Tuning a nanobody against a glyoxalase-like protein

The target was a glyoxalase-like domain-containing protein from Actinomycetes, possibly a single domain of a longer chain. The site spanned several strands and their neighboring loops, where acidic side chains sat among glycines and hydrophobic residues.

Target sequence: MATPWTLGCDAQDPQRQATFWAAALGYVREPGFEEPDAASIVDPDGVGPAIGWLRVPEAKSAKNRIHLDIRVAGEPPWDWPVRAGLIRAKVEQLRGLGASTVREEAYTDEEGRSILGHVVMQDPEGNEFCVA

Starting nanobody: QVQLVESGGGLVQPGGSLRLSCAASGSIRYRNSMGWYRQAPGEQRESVASMGMDGSTNYADSVKGRFTISRDNAKNTVALQMNSLKPEDTAVYYCHALRQFNGFRKEYWGQGTQVTVSS

Residues are numbered sequentially along each chain, without an antibody numbering scheme. All structures and outcomes here were predicted by computer, and none was tested in the lab.

In the starting model, the nanobody's CDR1 loop lay near target E30, V42 and A50, while its CDR3 loop gathered around target F33 and reached E30, E35 and the stretch from G8 to D10. Each design made substitutions in the template, meaning the best nanobody so far, and was compared with it.

1. Y108W, at the end of CDR3, ranked worse than the starting nanobody. The tyrosine had only grazed target F33, yet with tryptophan the nanobody could not be placed reliably. So faint a contact did not explain the result, and Y108 stayed.

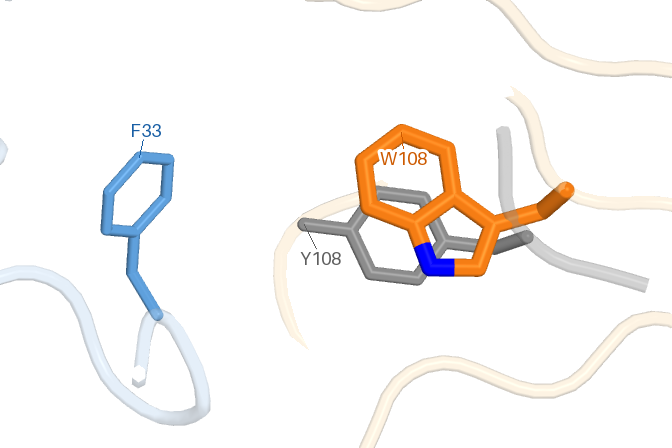
Y108W beside target F33, with the old side chain in gray, the new one in orange and the target in blue. Throughout, dashed lines are the polar contacts of just the one model drawn; the text follows the consensus of the predictions, so the two can differ.

2. S27L and R31F in CDR1, together with K106R in CDR3, were predicted to boost binding. Serine 27 had made no lasting contact, whereas leucine rested against target E30, P31 and V42 and formed a backbone hydrogen bond with E30. F31 gave up the arginine's salt bridge to target E30, and position 106 switched its salt bridge from target E35 to D37. Contacts also appeared along the target's loop: binder Q1 made a backbone hydrogen bond with E34, binder V2 met F33, and binder S25 hydrogen-bonded to the backbone of G32. This design alone could not show which substitution mattered, and all three entered the template.

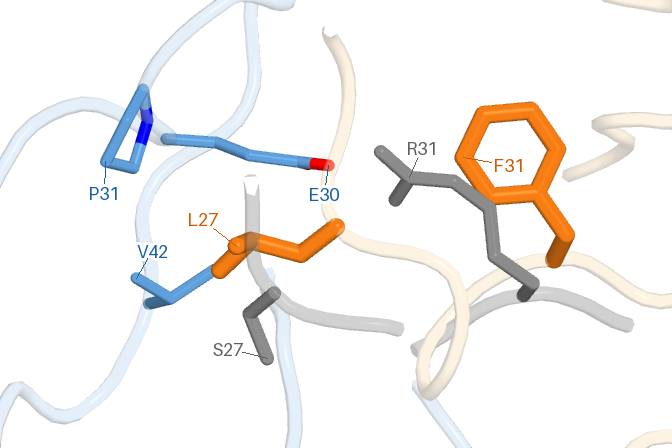
S27L and R31F with target E30, P31 and V42.

3. With F31W, the modelled interface deteriorated. Both rings only brushed target E30, while over in CDR3, binder N102 lost its packing against target C9. The larger ring gained nothing locally, but the contacts gave no clear cause for the decline.

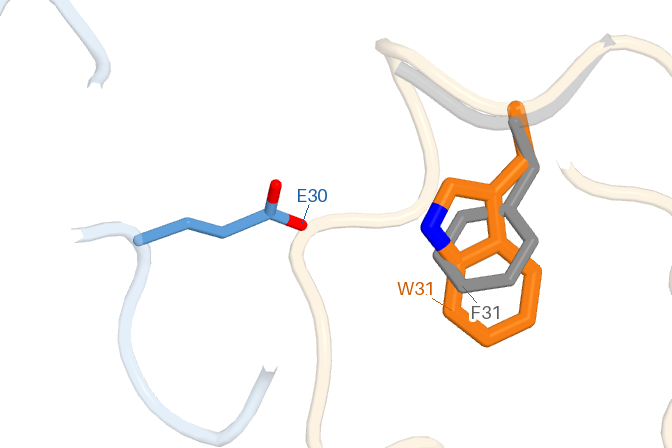
F31W next to target E30.

4. R99Y, in CDR3, ranked far lower. The arginine had formed a salt bridge with target E30, lain against F33 and hydrogen-bonded to S40; with tyrosine, no dependable arrangement of the complex emerged. Arginine's long stem and positively charged tip probably suited this mixed surface in a way that a neutral ring could not.

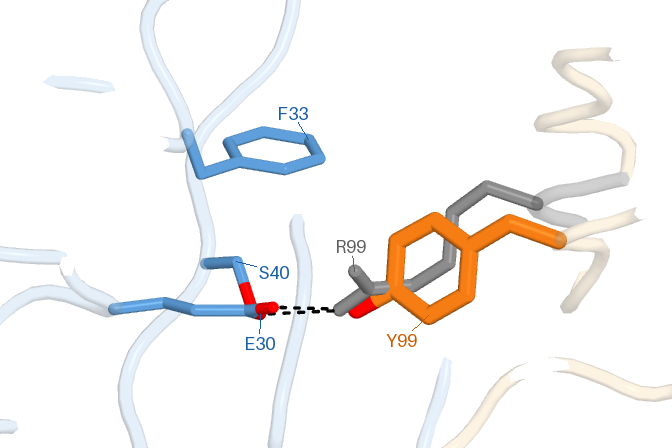
R99Y with target E30, F33 and S40.

5. L27S restored the original serine, and the modelled interaction got weaker. Serine only skimmed target E30 and P31 and no longer reached V42. Binder Y30 picked up a contact with target E30, but Q1, V2 and S25 lost the loop contacts gained in design 2. This reversal isolated the leucine as useful, perhaps because its hydrophobic packing held nearby parts of the nanobody against the target. The template kept L27.

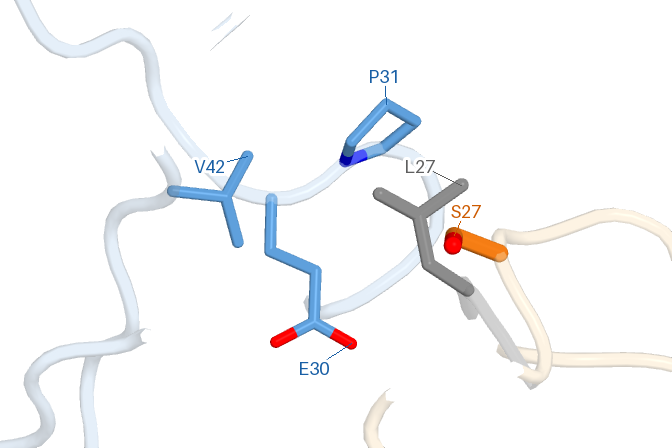
L27S with target E30, P31 and V42.

6. R99H was predicted to diminish binding sharply. As with tyrosine, the complex could not be modelled with confidence. Histidine is shorter than arginine and mostly uncharged at neutral pH, so it was probably unable to replace the links to target E30 and S40.

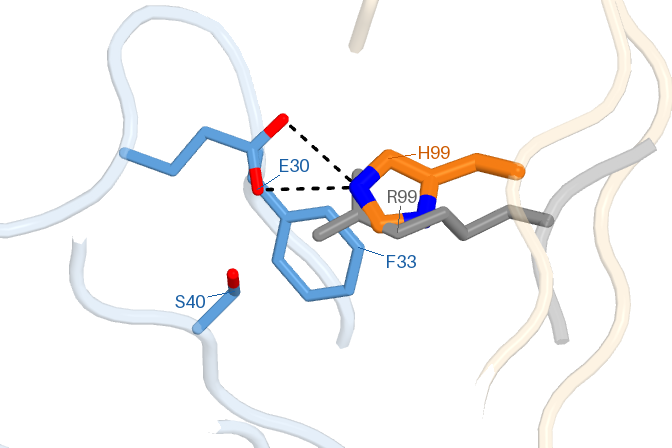
R99H near target E30, F33 and S40.

7. A design combining G26D and L27F in CDR1 with F101I in CDR3 ranked far worse. In the template, binder G26 lay lightly along target E30 to F33, L27 covered P31 and V42, and F101 nestled among target G8, F33, G52 and W53. The variant had no reliable placement. An aspartate near the target's acidic E30, a bulkier residue at 27 or the loss of a flat ring at 101 could each have been responsible.

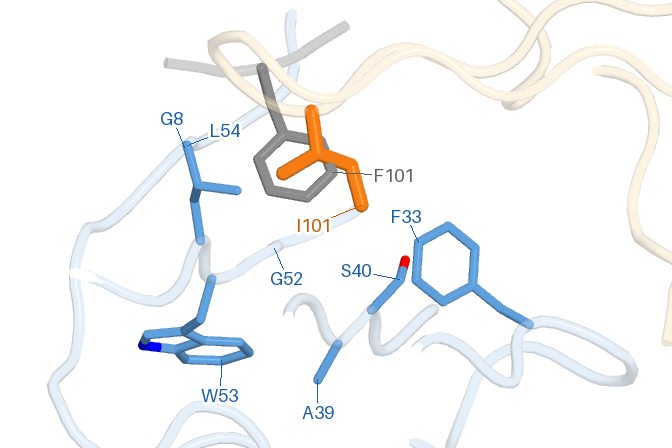
F101I among target residues including G8, F33, G52 and W53.

8. G26S left the ranking essentially unchanged. Serine settled against target G32, where glycine had made only glancing contact. Meanwhile binder V2 lost its contact with target F33, S25 its hydrogen bond to G32, and Y108 its packing against E35. A small side chain seemed tolerable but offered no advantage, so the template retained glycine.

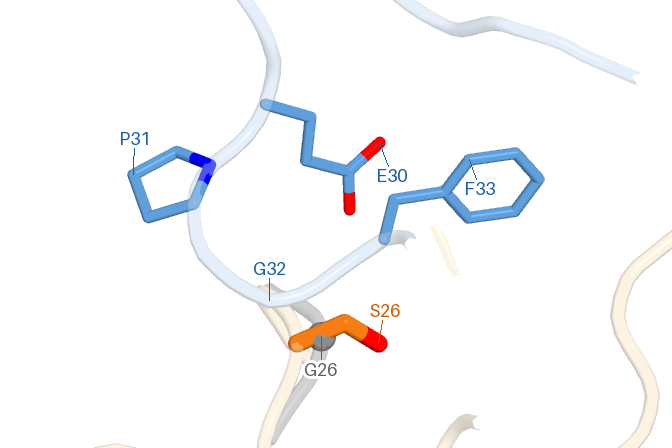
G26S along target E30, P31, G32 and F33.

9. Together, L27S and M34V in CDR1 and R105Q in CDR3 weakened the modelled interaction. Binder positions 34 and 105 had no persistent contact with the target before or after. Serine 27 lost the leucine's contacts, and those of Q1, V2 and S25 with the target's loop went too. The resemblance to design 5 suggested that L27S was enough to account for the drop, though the other substitutions were not tested separately.

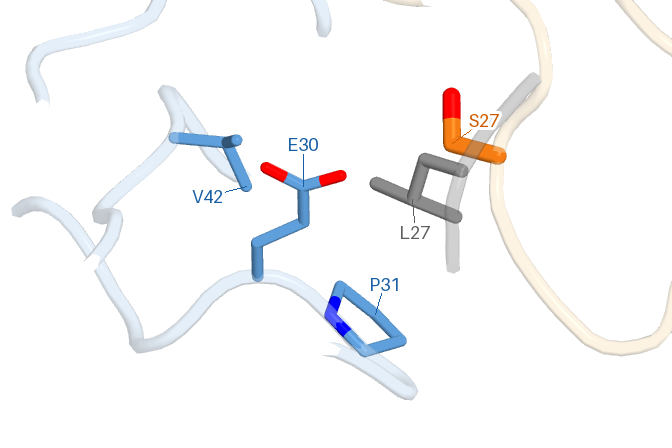
L27S facing target E30, P31 and V42.

10. The modelled interface improved with Y30L in CDR1. Tyrosine had leaned on target V42 and A50; leucine kept A50 and met E30 in place of V42. A compact aliphatic side chain may have fitted this spot more comfortably than a ring. The gain came even though binder M53 and D54 in CDR2 left target P4 and binder F101 lost its contact with G8. L30 joined the template.

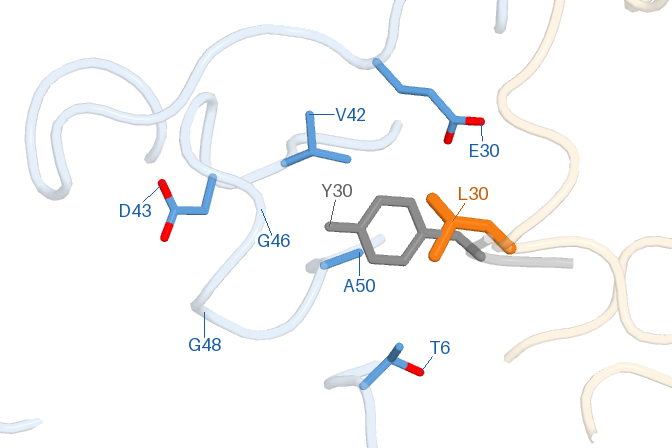
Y30L among target residues including E30, V42 and A50.

11. G26V and L30G in CDR1, combined with N102F in CDR3, ranked much lower. No trustworthy complex was predicted. Valine added a branched side chain close to the target's loop, glycine removed the side chain that had met target E30 and A50, and phenylalanine could not reproduce the asparagine's hydrogen bonds to target D10 and the C9 backbone. Their effects could not be separated.

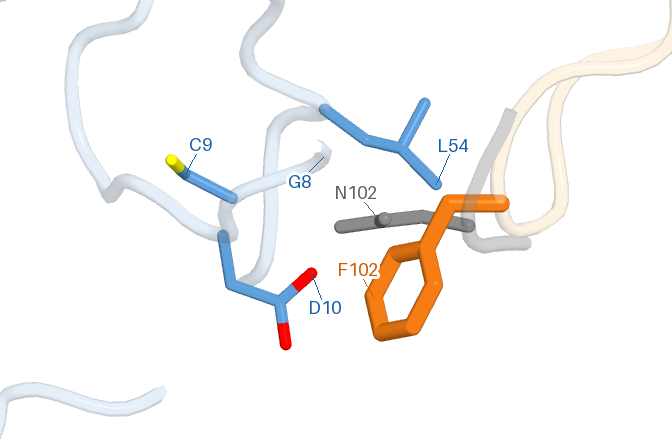
N102F with target G8, C9, D10 and L54.

12. The combination of L27S, F31W and N102H was predicted to diminish binding. Histidine kept a hydrogen bond to target D10 and lay against G8, C9 and L54, but lacked the bond to the C9 backbone. W31 hardly reached target E30. Serine 27 made a backbone hydrogen bond with target P31, yet binder Q1, V2 and S25 again lost their loop contacts. Since L27S and F31W had each ranked worse alone, the histidine's own effect remained unclear.

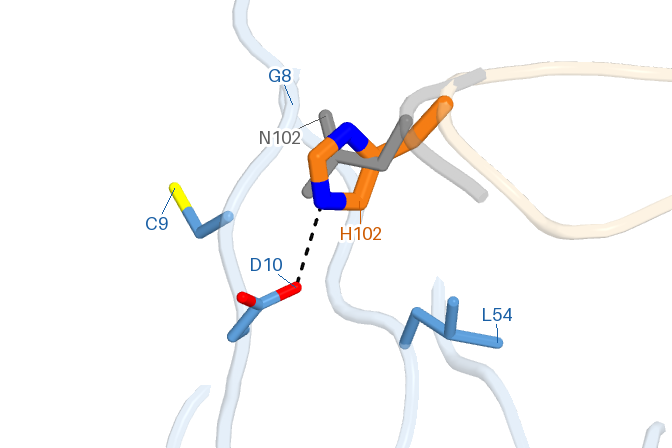
N102H with target G8, C9, D10 and L54.

13. Y108W, now made on the template from design 10, ranked lower. In this setting the tyrosine both rested against target E35 and hydrogen-bonded to it, whereas tryptophan made only marginal contact. Binder S25 also lost its packing against target G32. Tyrosine's hydroxyl, a good partner for a carboxylate, probably contributed here, although it could not explain design 1, where that bond was absent.

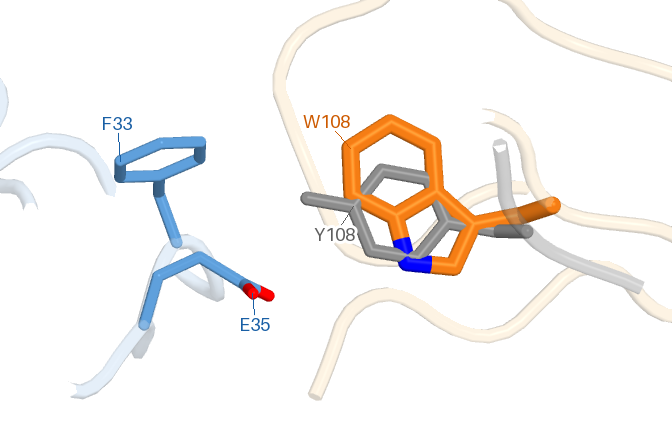
Y108W beside target F33 and E35.

14. With L27W, the modelled interaction got weaker. Tryptophan preserved the leucine's contacts with target E30, P31 and V42, including the backbone hydrogen bond. The losses were elsewhere: binder L30 parted from target E30, and binder R106 lost its salt bridge to D37. Making room for the large ring may have shifted the rest of the nanobody.

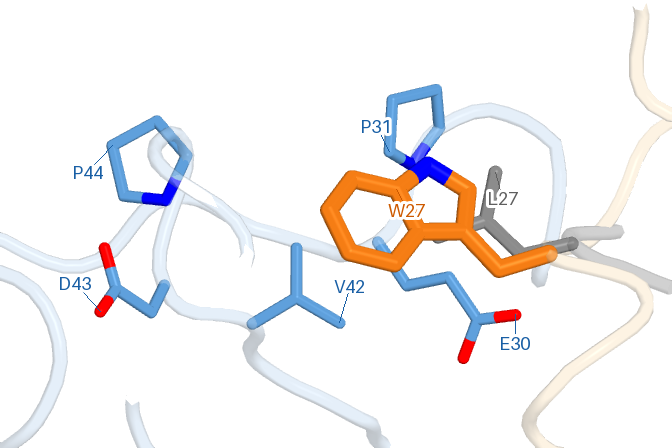
L27W with target E30, P31, V42, D43 and P44.

15. G26R made the modelled interface deteriorate badly. Arginine pressed along target E30 to F33, a stretch that glycine had merely skirted, and binder M53 regained target P4. However, the backbone hydrogen bond of binder Q1 moved from target E34 to G32, V2 left F33, and S25 lost its bond to G32. The long side chain appeared to win its own contacts by displacing its neighbors.

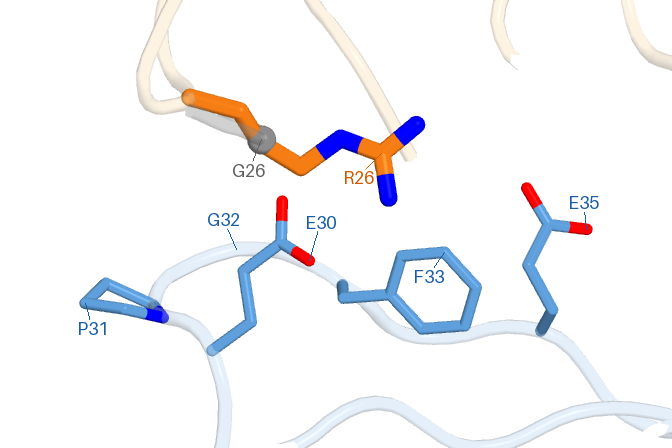
G26R along target E30, P31, G32, F33 and E35.

16. G26H ranked far worse than the template. Histidine lay against target G32 and hydrogen-bonded to its backbone, and binder D54 regained target P4, but Q1, V2 and S25 lost their loop contacts. With serine tolerated and both arginine and histidine costly, size looked like the constraint at position 26. Of those three, only serine spared the bond between binder Q1 and target E34.

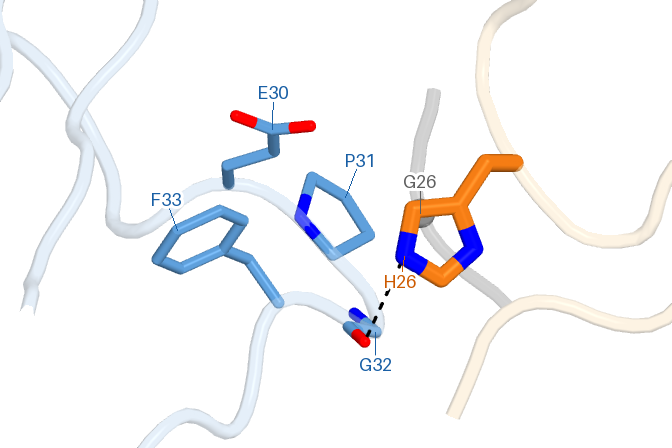
G26H along target E30, P31, G32 and F33.

17. L30A was predicted to diminish binding greatly. Alanine scarcely reached target E30 and A50, which leucine had contacted directly, and binder R106 lost its salt bridge to target D37. New contacts from binder R29 to target D43 and G46, and from binder M53 to P4, did not compensate. A methyl group was probably too small to fill this space.

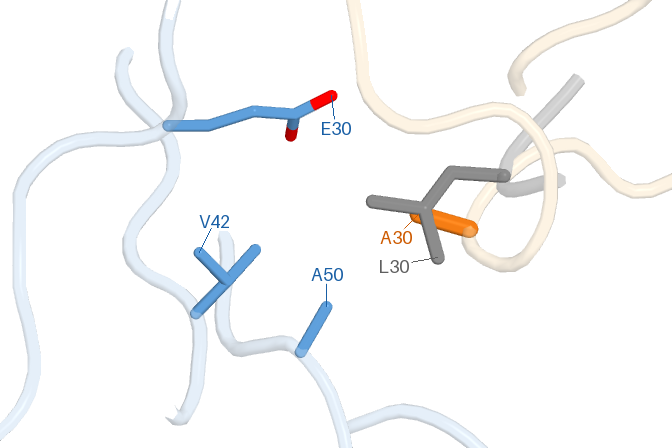
L30A with target E30, V42 and A50.

18. With N102G in CDR3, the modelled interaction got much stronger. Asparagine had lain against target G8 and C9 and hydrogen-bonded to D10 and the C9 backbone, while glycine only brushed G8. The contacts therefore did not explain the gain. Glycine may have eased the turn between binder F101 and F104, or avoided the cost of stripping water from a polar amide. G102 was carried forward.

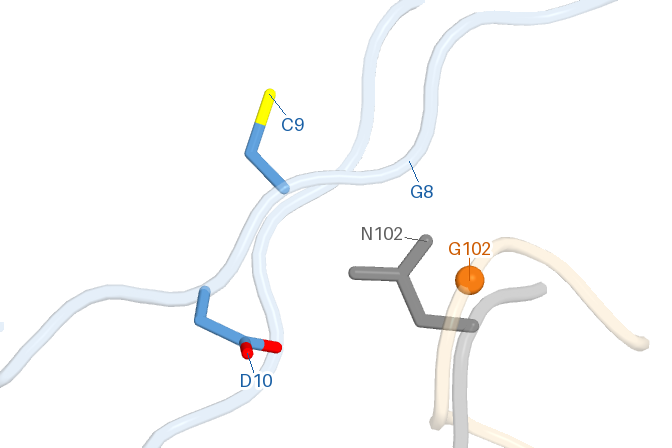
N102G with target G8, C9 and D10.

Design 18 was the best overall. It carried S27L, Y30L, R31F, N102G and K106R, ranked far higher than the starting nanobody, and had a confidently predicted interface.

Final nanobody: QVQLVESGGGLVQPGGSLRLSCAASGLIRLFNSMGWYRQAPGEQRESVASMGMDGSTNYADSVKGRFTISRDNAKNTVALQMNSLKPEDTAVYYCHALRQFGGFRREYWGQGTQVTVSS

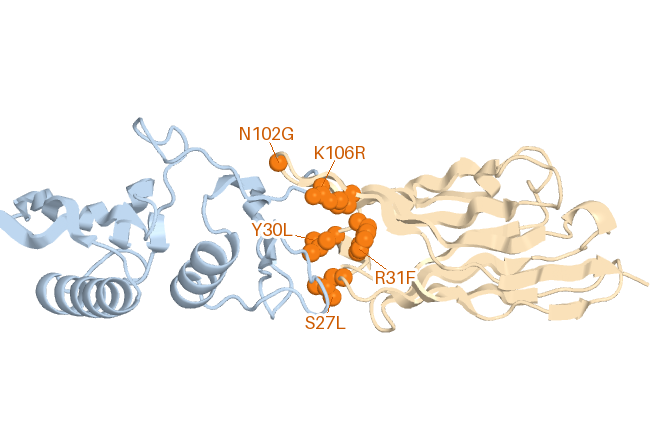
The final complex, with the target in pale blue, the nanobody in pale orange and the side chains that differ from the start as orange spheres.

The predictions favored a binder that held the target's loop from E30 to E35 with both CDR3 and CDR1. In CDR3, they called for arginine at 99, linking target E30, F33 and S40; tyrosine and histidine were very poor replacements. The aromatic rings of binder F101 and F104 covered target F33 and the adjacent strands, though neither was changed on its own. Tyrosine was preferred to tryptophan at 108, facing target E35. Binder R106 paired with target D37, but its individual benefit, like that of F31 over the original arginine, was never isolated.

In CDR1, the predictions favored medium-sized hydrophobic side chains: leucine at 27 against target P31 and V42, and leucine at 30 against target A50. The smaller and the aromatic alternatives tried ranked lower at both. They also favored glycine or serine at 26, apparently leaving room for the nanobody's N-terminus to pair with target E34, and glycine over asparagine at 102. The changes they argued against most strongly were replacing R99, adding bulk at 26 and trimming the side chain at 30 down to alanine.